The target is an anti-sigma factor antagonist from Actinophytocola sp.

Target sequence: MERVLLDLAQEMVGDAVVVRAAGEIDLVSAPEFRSHLERACAHATPPEHVVADLTGVSFLGSAGLSVLLDIDERCRNRHTPLRVVATSPGTVRPLQVTGLDRVLNVVASLTEVPRPR

Starting nanobody binder, numbered sequentially along the chain: QVQLQESGGGLVQAGGSLRLSCAASGITVSGNLVAWYRQTPGKQRERIAIILVVGITKYVDSVKGRFTISRDDAKNTMYLQMNSLIPEDTAVYYCNLYARIGGINEQFWGRGTQVTVSS

All structures and binding effects described here are computational predictions, and none comes from experiment.

Trial 1. The binder's Leu33, in CDR1, rests against Gly99 and Arg102 of the target. What does the substitution L33I do?

Result: Predicted affinity is about the same, and the starting design is kept. Ile33 still meets Gly99 but trades Arg102 for the target's Val103, while the binder's Arg47 loses its salt bridge to the target's Asp72. The two side chains are equally large and nonpolar, which may be why either serves.

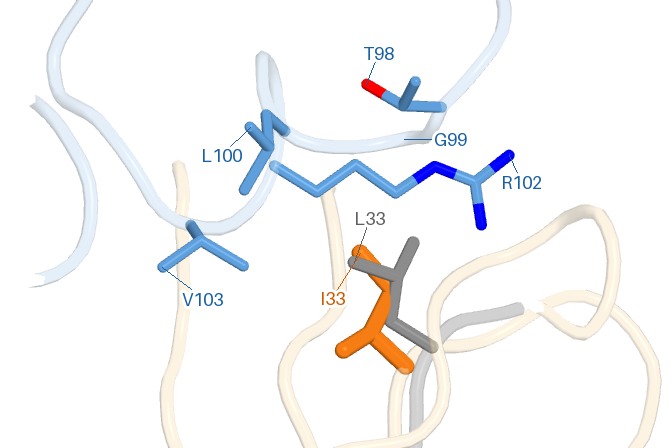
L33I near the target's Gly99, Arg102 and Val103, with the old side chain in gray, the new one in orange and target residues in blue. Only one of the repeated predictions is pictured each time, with dashes for its possible hydrogen bonds; the text follows the consensus of the predictions, so the two can differ.

Trial 2. In CDR3, the binder's Ile104 only grazes the target's Arg115. How does I104Y fare?

Result: Computed binding hardly moves, and the substitution is not kept. Tyr104 finds no lasting contact with the target, so this position probably lies too far toward the edge for a ring to add anything.

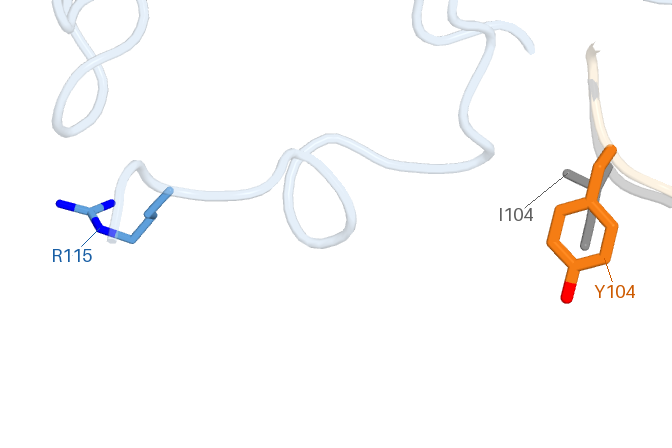
I104Y beside the target's Arg115.

Trial 3. What happens when L33F puts an aromatic ring in place of the binder leucine that touches the target's Gly99 and Arg102?

Result: Predicted affinity falls sharply. The variant cannot be placed reliably on the target, so its contacts are unknown. A likely reading is that the space next to Gly99 accepts leucine or isoleucine but is too tight for phenylalanine.

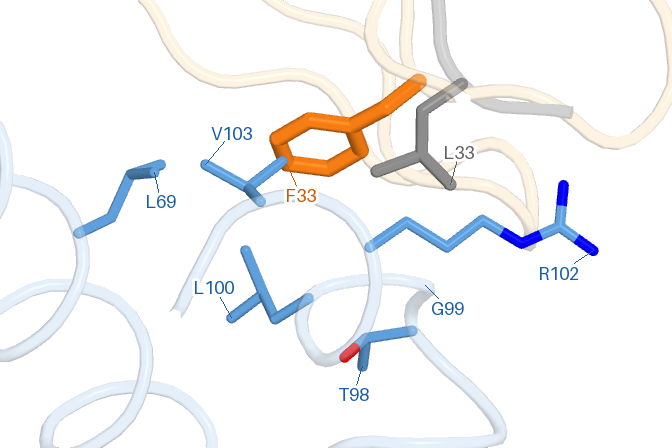
L33F among the target's Thr98, Gly99, Leu100, Arg102 and Val103.

Trial 4. The binder's Arg100, in CDR3, lies against the target's Arg102, pairing two positive side chains. What is the effect of R100Y?

Result: The variant is predicted to bind worse, and its position on the target is uncertain. Tyrosine removes the like charge and could in principle stack on an arginine, but its broad, stiff ring may not fit here.

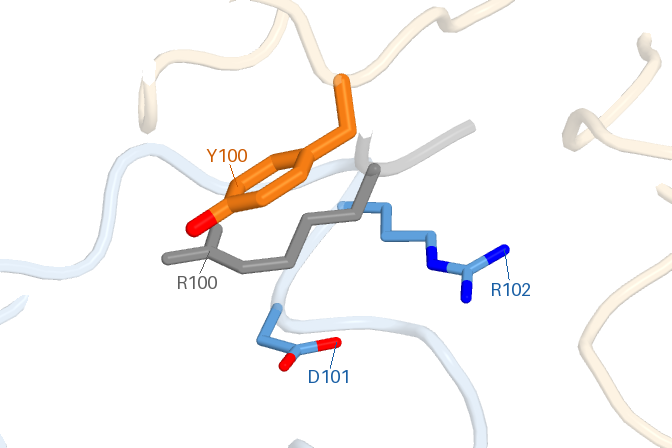
R100Y near the target's Asp101 and Arg102.

Trial 5. The binder's Ile50, in CDR2, brushes the target's Leu69 and Val103, and its Ala99, in CDR3, brushes the target's Arg102. What do I50Y and A99G do together?

Result: Computed binding goes down, and no dependable arrangement of the complex emerges. Tyrosine may crowd the nonpolar patch, or glycine may loosen CDR3. The trial cannot separate these possibilities.

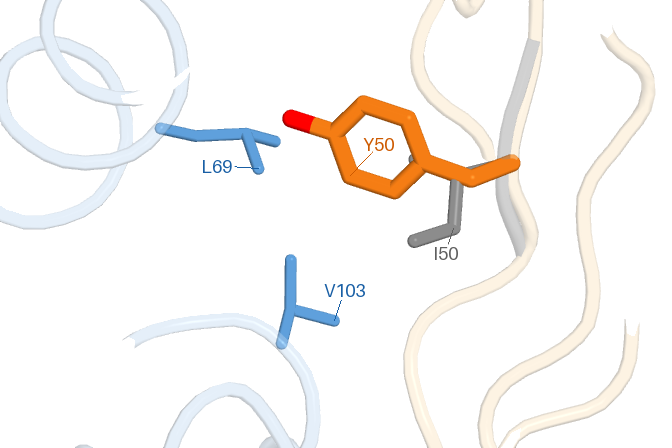
I50Y with the target's Leu69 and Val103, the variant overlaid on the earlier design's pose.

Trial 6. Leu52 in the binder's CDR2 sits against the target's Thr98 and Leu100. Gln107 in its CDR3 lies along the target's Arg117 and hydrogen bonds to it. How does the pair L52A and Q107D compare with the best design so far?

Result: Predicted affinity falls, with the docking left in doubt. Alanine gives up much of leucine's nonpolar surface, and aspartate, though opposite in charge to Arg117, is shorter than glutamine. Either change could be responsible.

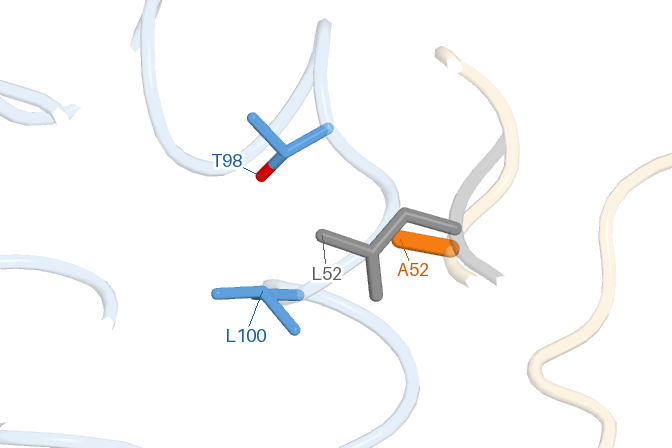
L52A beside the target's Thr98 and Leu100.

Trial 7. The binder's Asn105, in CDR3, hydrogen bonds to the backbone of the target's Asp101 and leans on the target's Arg102. What follows from N105E?

Result: This variant is predicted to bind worse, and its contacts cannot be read with confidence. Glutamate might seem a good partner for the nearby arginines, but it is longer than asparagine and cannot donate a side-chain hydrogen bond. A short amide may be what reaches this stretch of backbone best.

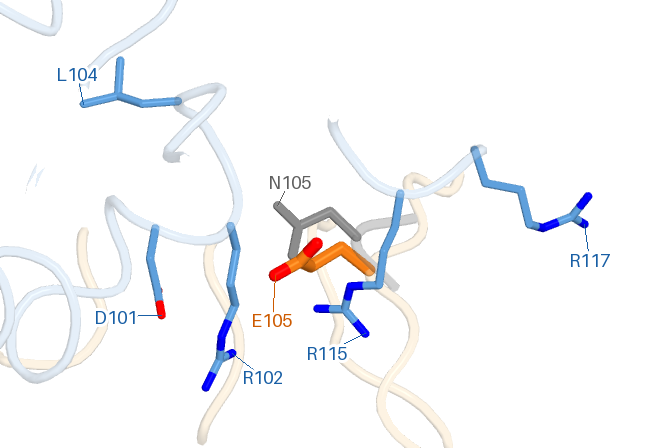
N105E near the target's Asp101, Arg102, Arg115 and Arg117.

Trial 8. The binder's Leu33 touches the target's Gly99 and Arg102, and its Arg100 also touches Arg102. What if L33I and R100Y are combined?

Result: Down goes computed binding, and the complex has no trustworthy geometry. Alone, L33I makes little difference and R100Y lowers predicted affinity, so the tyrosine is the likelier cause.

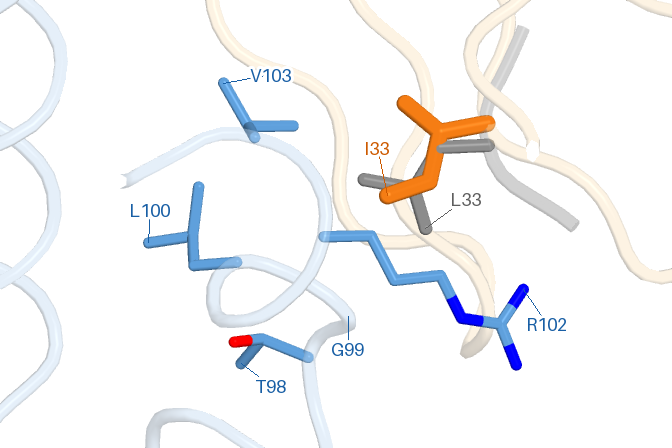
L33I among the target's Thr98, Gly99, Leu100, Arg102 and Val103.

Trial 9. The binder's Asn105 contacts the target's Arg102 and the backbone of Asp101, while its neighbor Glu106 just reaches the target's Arg117. What do N105Y and E106W bring?

Result: Predicted affinity drops steeply, and the binder settles into no clear position. Two adjacent rings may crowd or reshape CDR3, and the change also removes an amide and a negative charge beside the target's arginines. The share of each substitution is unknown.

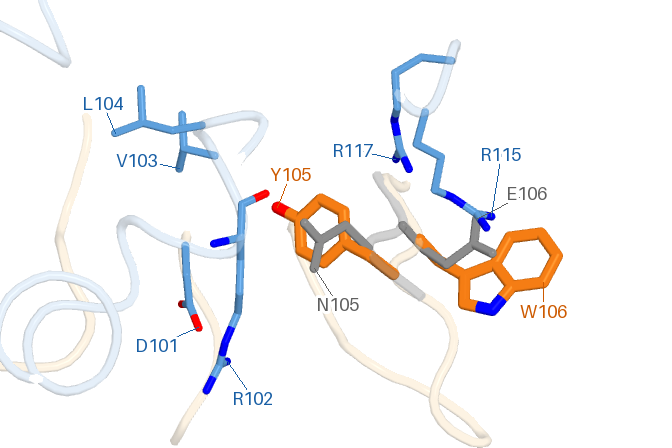
N105Y and E106W near the target's Asp101, Arg102, Arg115 and Arg117, overlaid on the earlier design's pose.

Trial 10. The binder's Leu52 covers the target's Thr98 and Leu100, and Tyr98 in its CDR3 lies against the target's Arg102 and Val103. How do L52R and Y98S affect the design?

Result: The variant is predicted to bind far worse, and its placement is unresolved. Arginine brings a charge to a largely nonpolar spot, and serine leaves empty the room a ring filled. Both are plausible costs, but neither is tested alone.

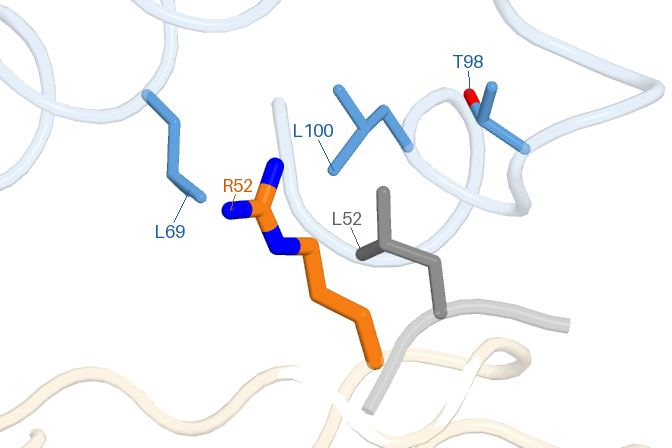
L52R near the target's Leu69, Thr98 and Leu100.

Trial 11. The binder's Ile104 skims the target's Arg115, and its Asn105 meets the target's Arg102 and the Asp101 backbone. What is the outcome of I104Y with N105Q?

Result: Computed binding goes down, without a reliable picture of the complex. Since I104Y alone has little effect, suspicion falls on the glutamine. It keeps the amide but adds a carbon, which suggests that length matters at position 105.

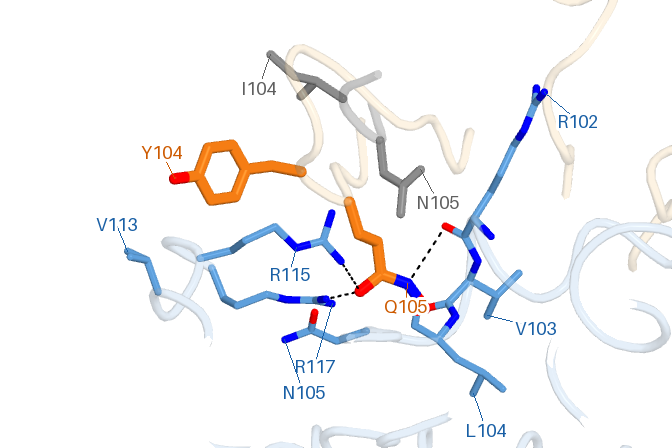
I104Y and N105Q near the target's Arg102, Val103, Arg115 and Arg117.

Trial 12. Lys58, in the binder's CDR2, lies across Ser66 and Leu69 on a target helix. What does K58N change?

Result: Predicted affinity rises, and this variant becomes the best design so far. Asn58 lets go of Ser66, stays on Leu69 and forms a hydrogen bond to the target's Asp70. Elsewhere, the binder's Ile50 settles against Leu69 and its Arg47 against the target's Glu73. The shorter side chain probably offers Asp70 a well-placed donor while letting the binder sit more snugly on the helix.

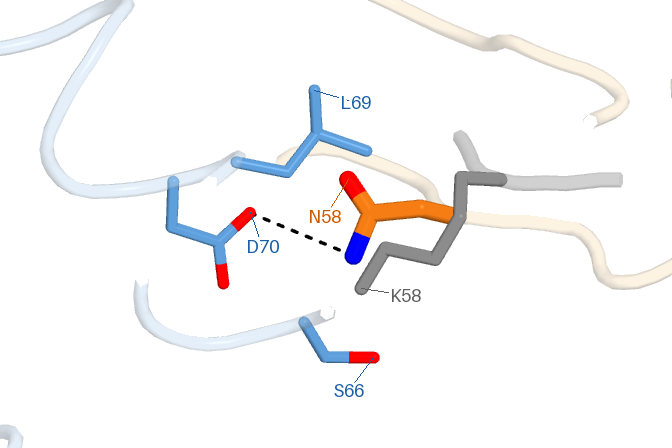
K58N beside the target's Ser66, Leu69 and Asp70.

Trial 13. With Asn58 carried forward, the binder's Ile50 rests on the target's Leu69, and its Tyr98 on the target's Arg102 and Val103. How do I50W and Y98N fare?

Result: There is a large fall in predicted affinity, and no convincing binding arrangement. Tryptophan may be too big for position 50, and asparagine too small and polar for position 98. This echoes trials 5 and 10, although those also involve paired substitutions.

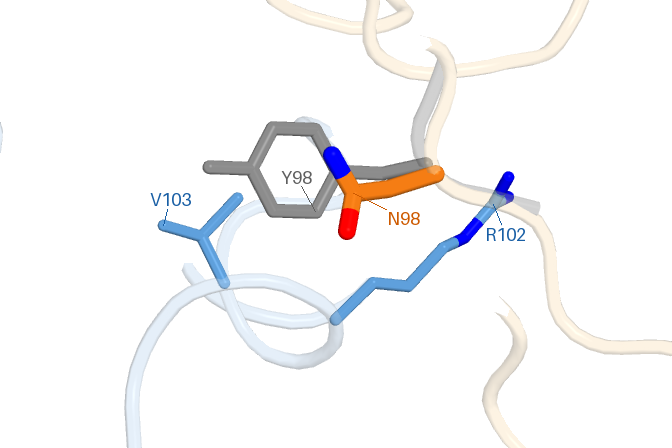
Y98N with the target's Arg102 and Val103, the variant overlaid on the earlier design's pose.

Trial 14. In the best design so far, the binder's Arg100 has only a glancing contact with the target's Arg102. What does R100N do?

Result: Computed binding stays level, and arginine is retained. Asn100 nestles against Arg102, but the binder's Gly31 loses its backbone hydrogen bond to that residue, and its Arg47 no longer presses on the target's Glu73. Position 100 appears not to need a positive charge, so the trouble with tyrosine there is more likely one of shape.

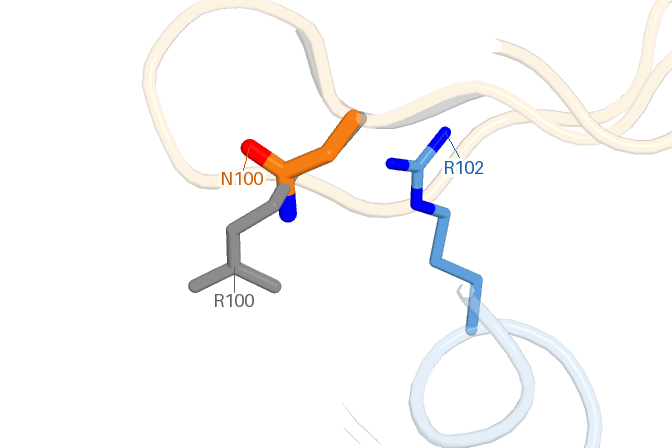
R100N beside the target's Arg102.

Trial 15. The binder's Tyr98 contacts the target's Arg102 and Val103. What happens when Y98F removes its hydroxyl?

Result: Predicted affinity is essentially unchanged, and the substitution is set aside. Phe98 keeps Val103 but not Arg102, and the binder's Asn58 loses its hydrogen bond to the target's Asp70. The hydroxyl seems dispensable as long as the ring remains.

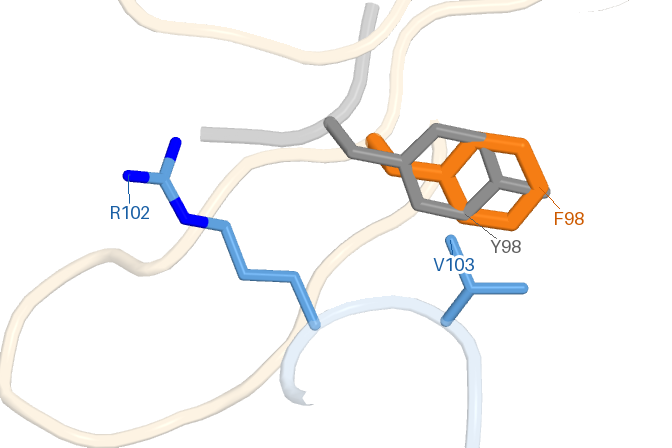
Y98F beside the target's Arg102 and Val103.

Trial 16. The binder's Leu33 still lies against the target's Gly99 and Arg102. What is the effect of L33P?

Result: The variant is predicted to bind far better and becomes the best design so far. Pro33 touches Gly99 and the target's Val103, and the binder's Ile50 now reaches Val103 too, although its Arg47 gives up a salt bridge to the target's Glu73. Isoleucine at position 33 has the same partners without the gain, so that pairing alone is no explanation. Proline's compact ring may allow a closer approach, or its restricted backbone may hold CDR1 in a suitable shape.

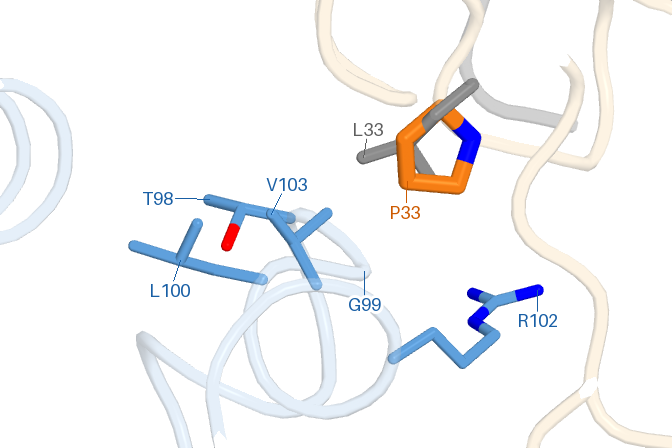
L33P among the target's Thr98, Gly99, Leu100, Arg102 and Val103.

Trial 17. In the design carrying Pro33 and Asn58, the binder's Val54, in CDR2, touches the target's Thr98, and its Tyr98 touches the target's Arg102 and Val103. What do V54T and Y98F do together?

Result: Computed binding goes up, and both substitutions join the best design so far. Thr54 contacts the target's Val97 as well as Thr98, while Phe98 keeps both of tyrosine's partners. Threonine resembles valine in shape but has a hydroxyl, which may suit a partly exposed spot. Y98F makes little difference in trial 15, hinting that V54T matters, but that trial lacks Pro33 and the credit cannot be assigned.

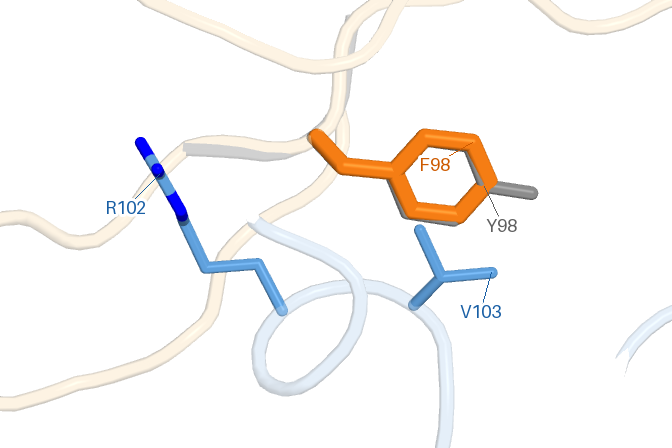
Y98F with the target's Arg102 and Val103.

Trial 18. The binder's Pro33 sits against the target's Gly99 and Val103. With Thr54 and Phe98 present, what does restoring leucine by P33L do?

Result: Predicted affinity falls, so proline stays. Leu33 returns to Gly99 and the target's Arg102. The binder's Leu52 picks up the target's Leu69, but its Ile50 loses Val103. That contact comes and goes with proline, supporting the idea that Pro33 helps its neighbors fit as well.

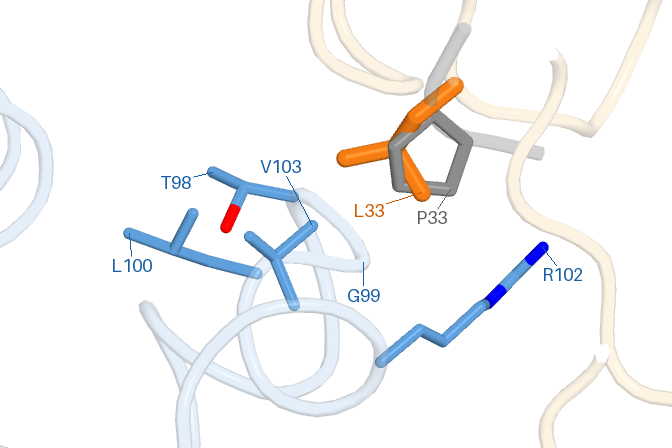
P33L among the target's Thr98, Gly99, Leu100, Arg102 and Val103.

Trial 19. The binder's Gly31, in CDR1, hydrogen bonds through its backbone to the target's Arg102. What does adding a side chain with G31Q do?

Result: The variant is predicted to bind about as well, and glycine is kept. Gln31 makes the same backbone hydrogen bond and gains no new partner, so its side chain probably points away from the target.

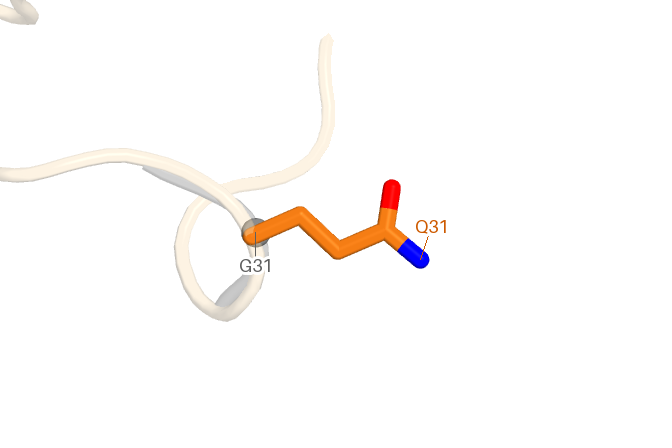
G31Q, with no target residue near enough to be drawn.

The best design overall comes from trial 17 and carries L33P, V54T, K58N and Y98F. It is predicted to bind far better than the starting nanobody, and its interface is modelled with confidence.

Final sequence: QVQLQESGGGLVQAGGSLRLSCAASGITVSGNPVAWYRQTPGKQRERIAIILVTGITNYVDSVKGRFTISRDDAKNTMYLQMNSLIPEDTAVYYCNLFARIGGINEQFWGRGTQVTVSS

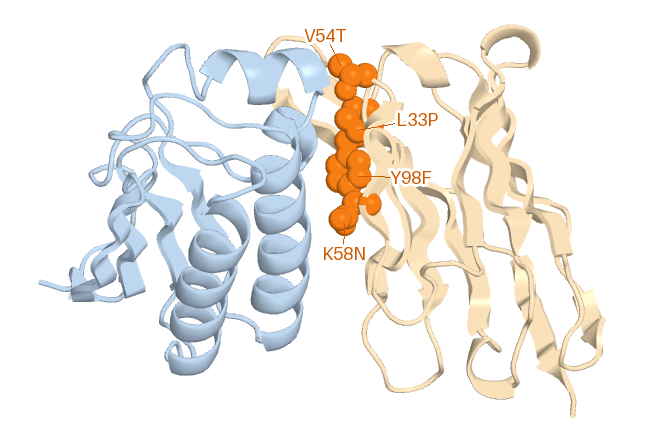
The whole final complex, with the target in pale blue, the binder in pale orange and the side chains that differ from the start as orange spheres.

The predictions favor a binder that closely covers the target's Leu69, Val97, Thr98, Gly99 and Val103 with mostly nonpolar side chains. The clearest preference is for proline at binder position 33. Around it, the favored design has medium aliphatic residues at 50 and 52, a small branched residue at 54 and an aromatic ring at 98, while its Val53 makes a backbone-to-backbone hydrogen bond with the target's Thr98.

Polar contacts surround this patch. Asparagine is favored at binder position 58, facing the target's Asp70, and at 105, facing the backbone of the target's Asp101. The target's Arg102 hydrogen bonds to the binder's Asn32 and to the backbone at 31. From the binder's framework, Arg47 forms a salt bridge with the target's Asp72, and Gln44 and Arg45 hydrogen bond near the end of that helix, though none of these is varied. Binder positions 31 and 104 tolerate the substitutions tried but gain nothing from them.

The predictions argue against phenylalanine at binder position 33, tyrosine at 100 and longer side chains at 105. Less certainly, because the evidence comes from paired substitutions, they disfavor large rings at 50, alanine or arginine at 52, and small polar residues at 98. On this target, computed binding tends to reward compact, well-fitted side chains over added bulk.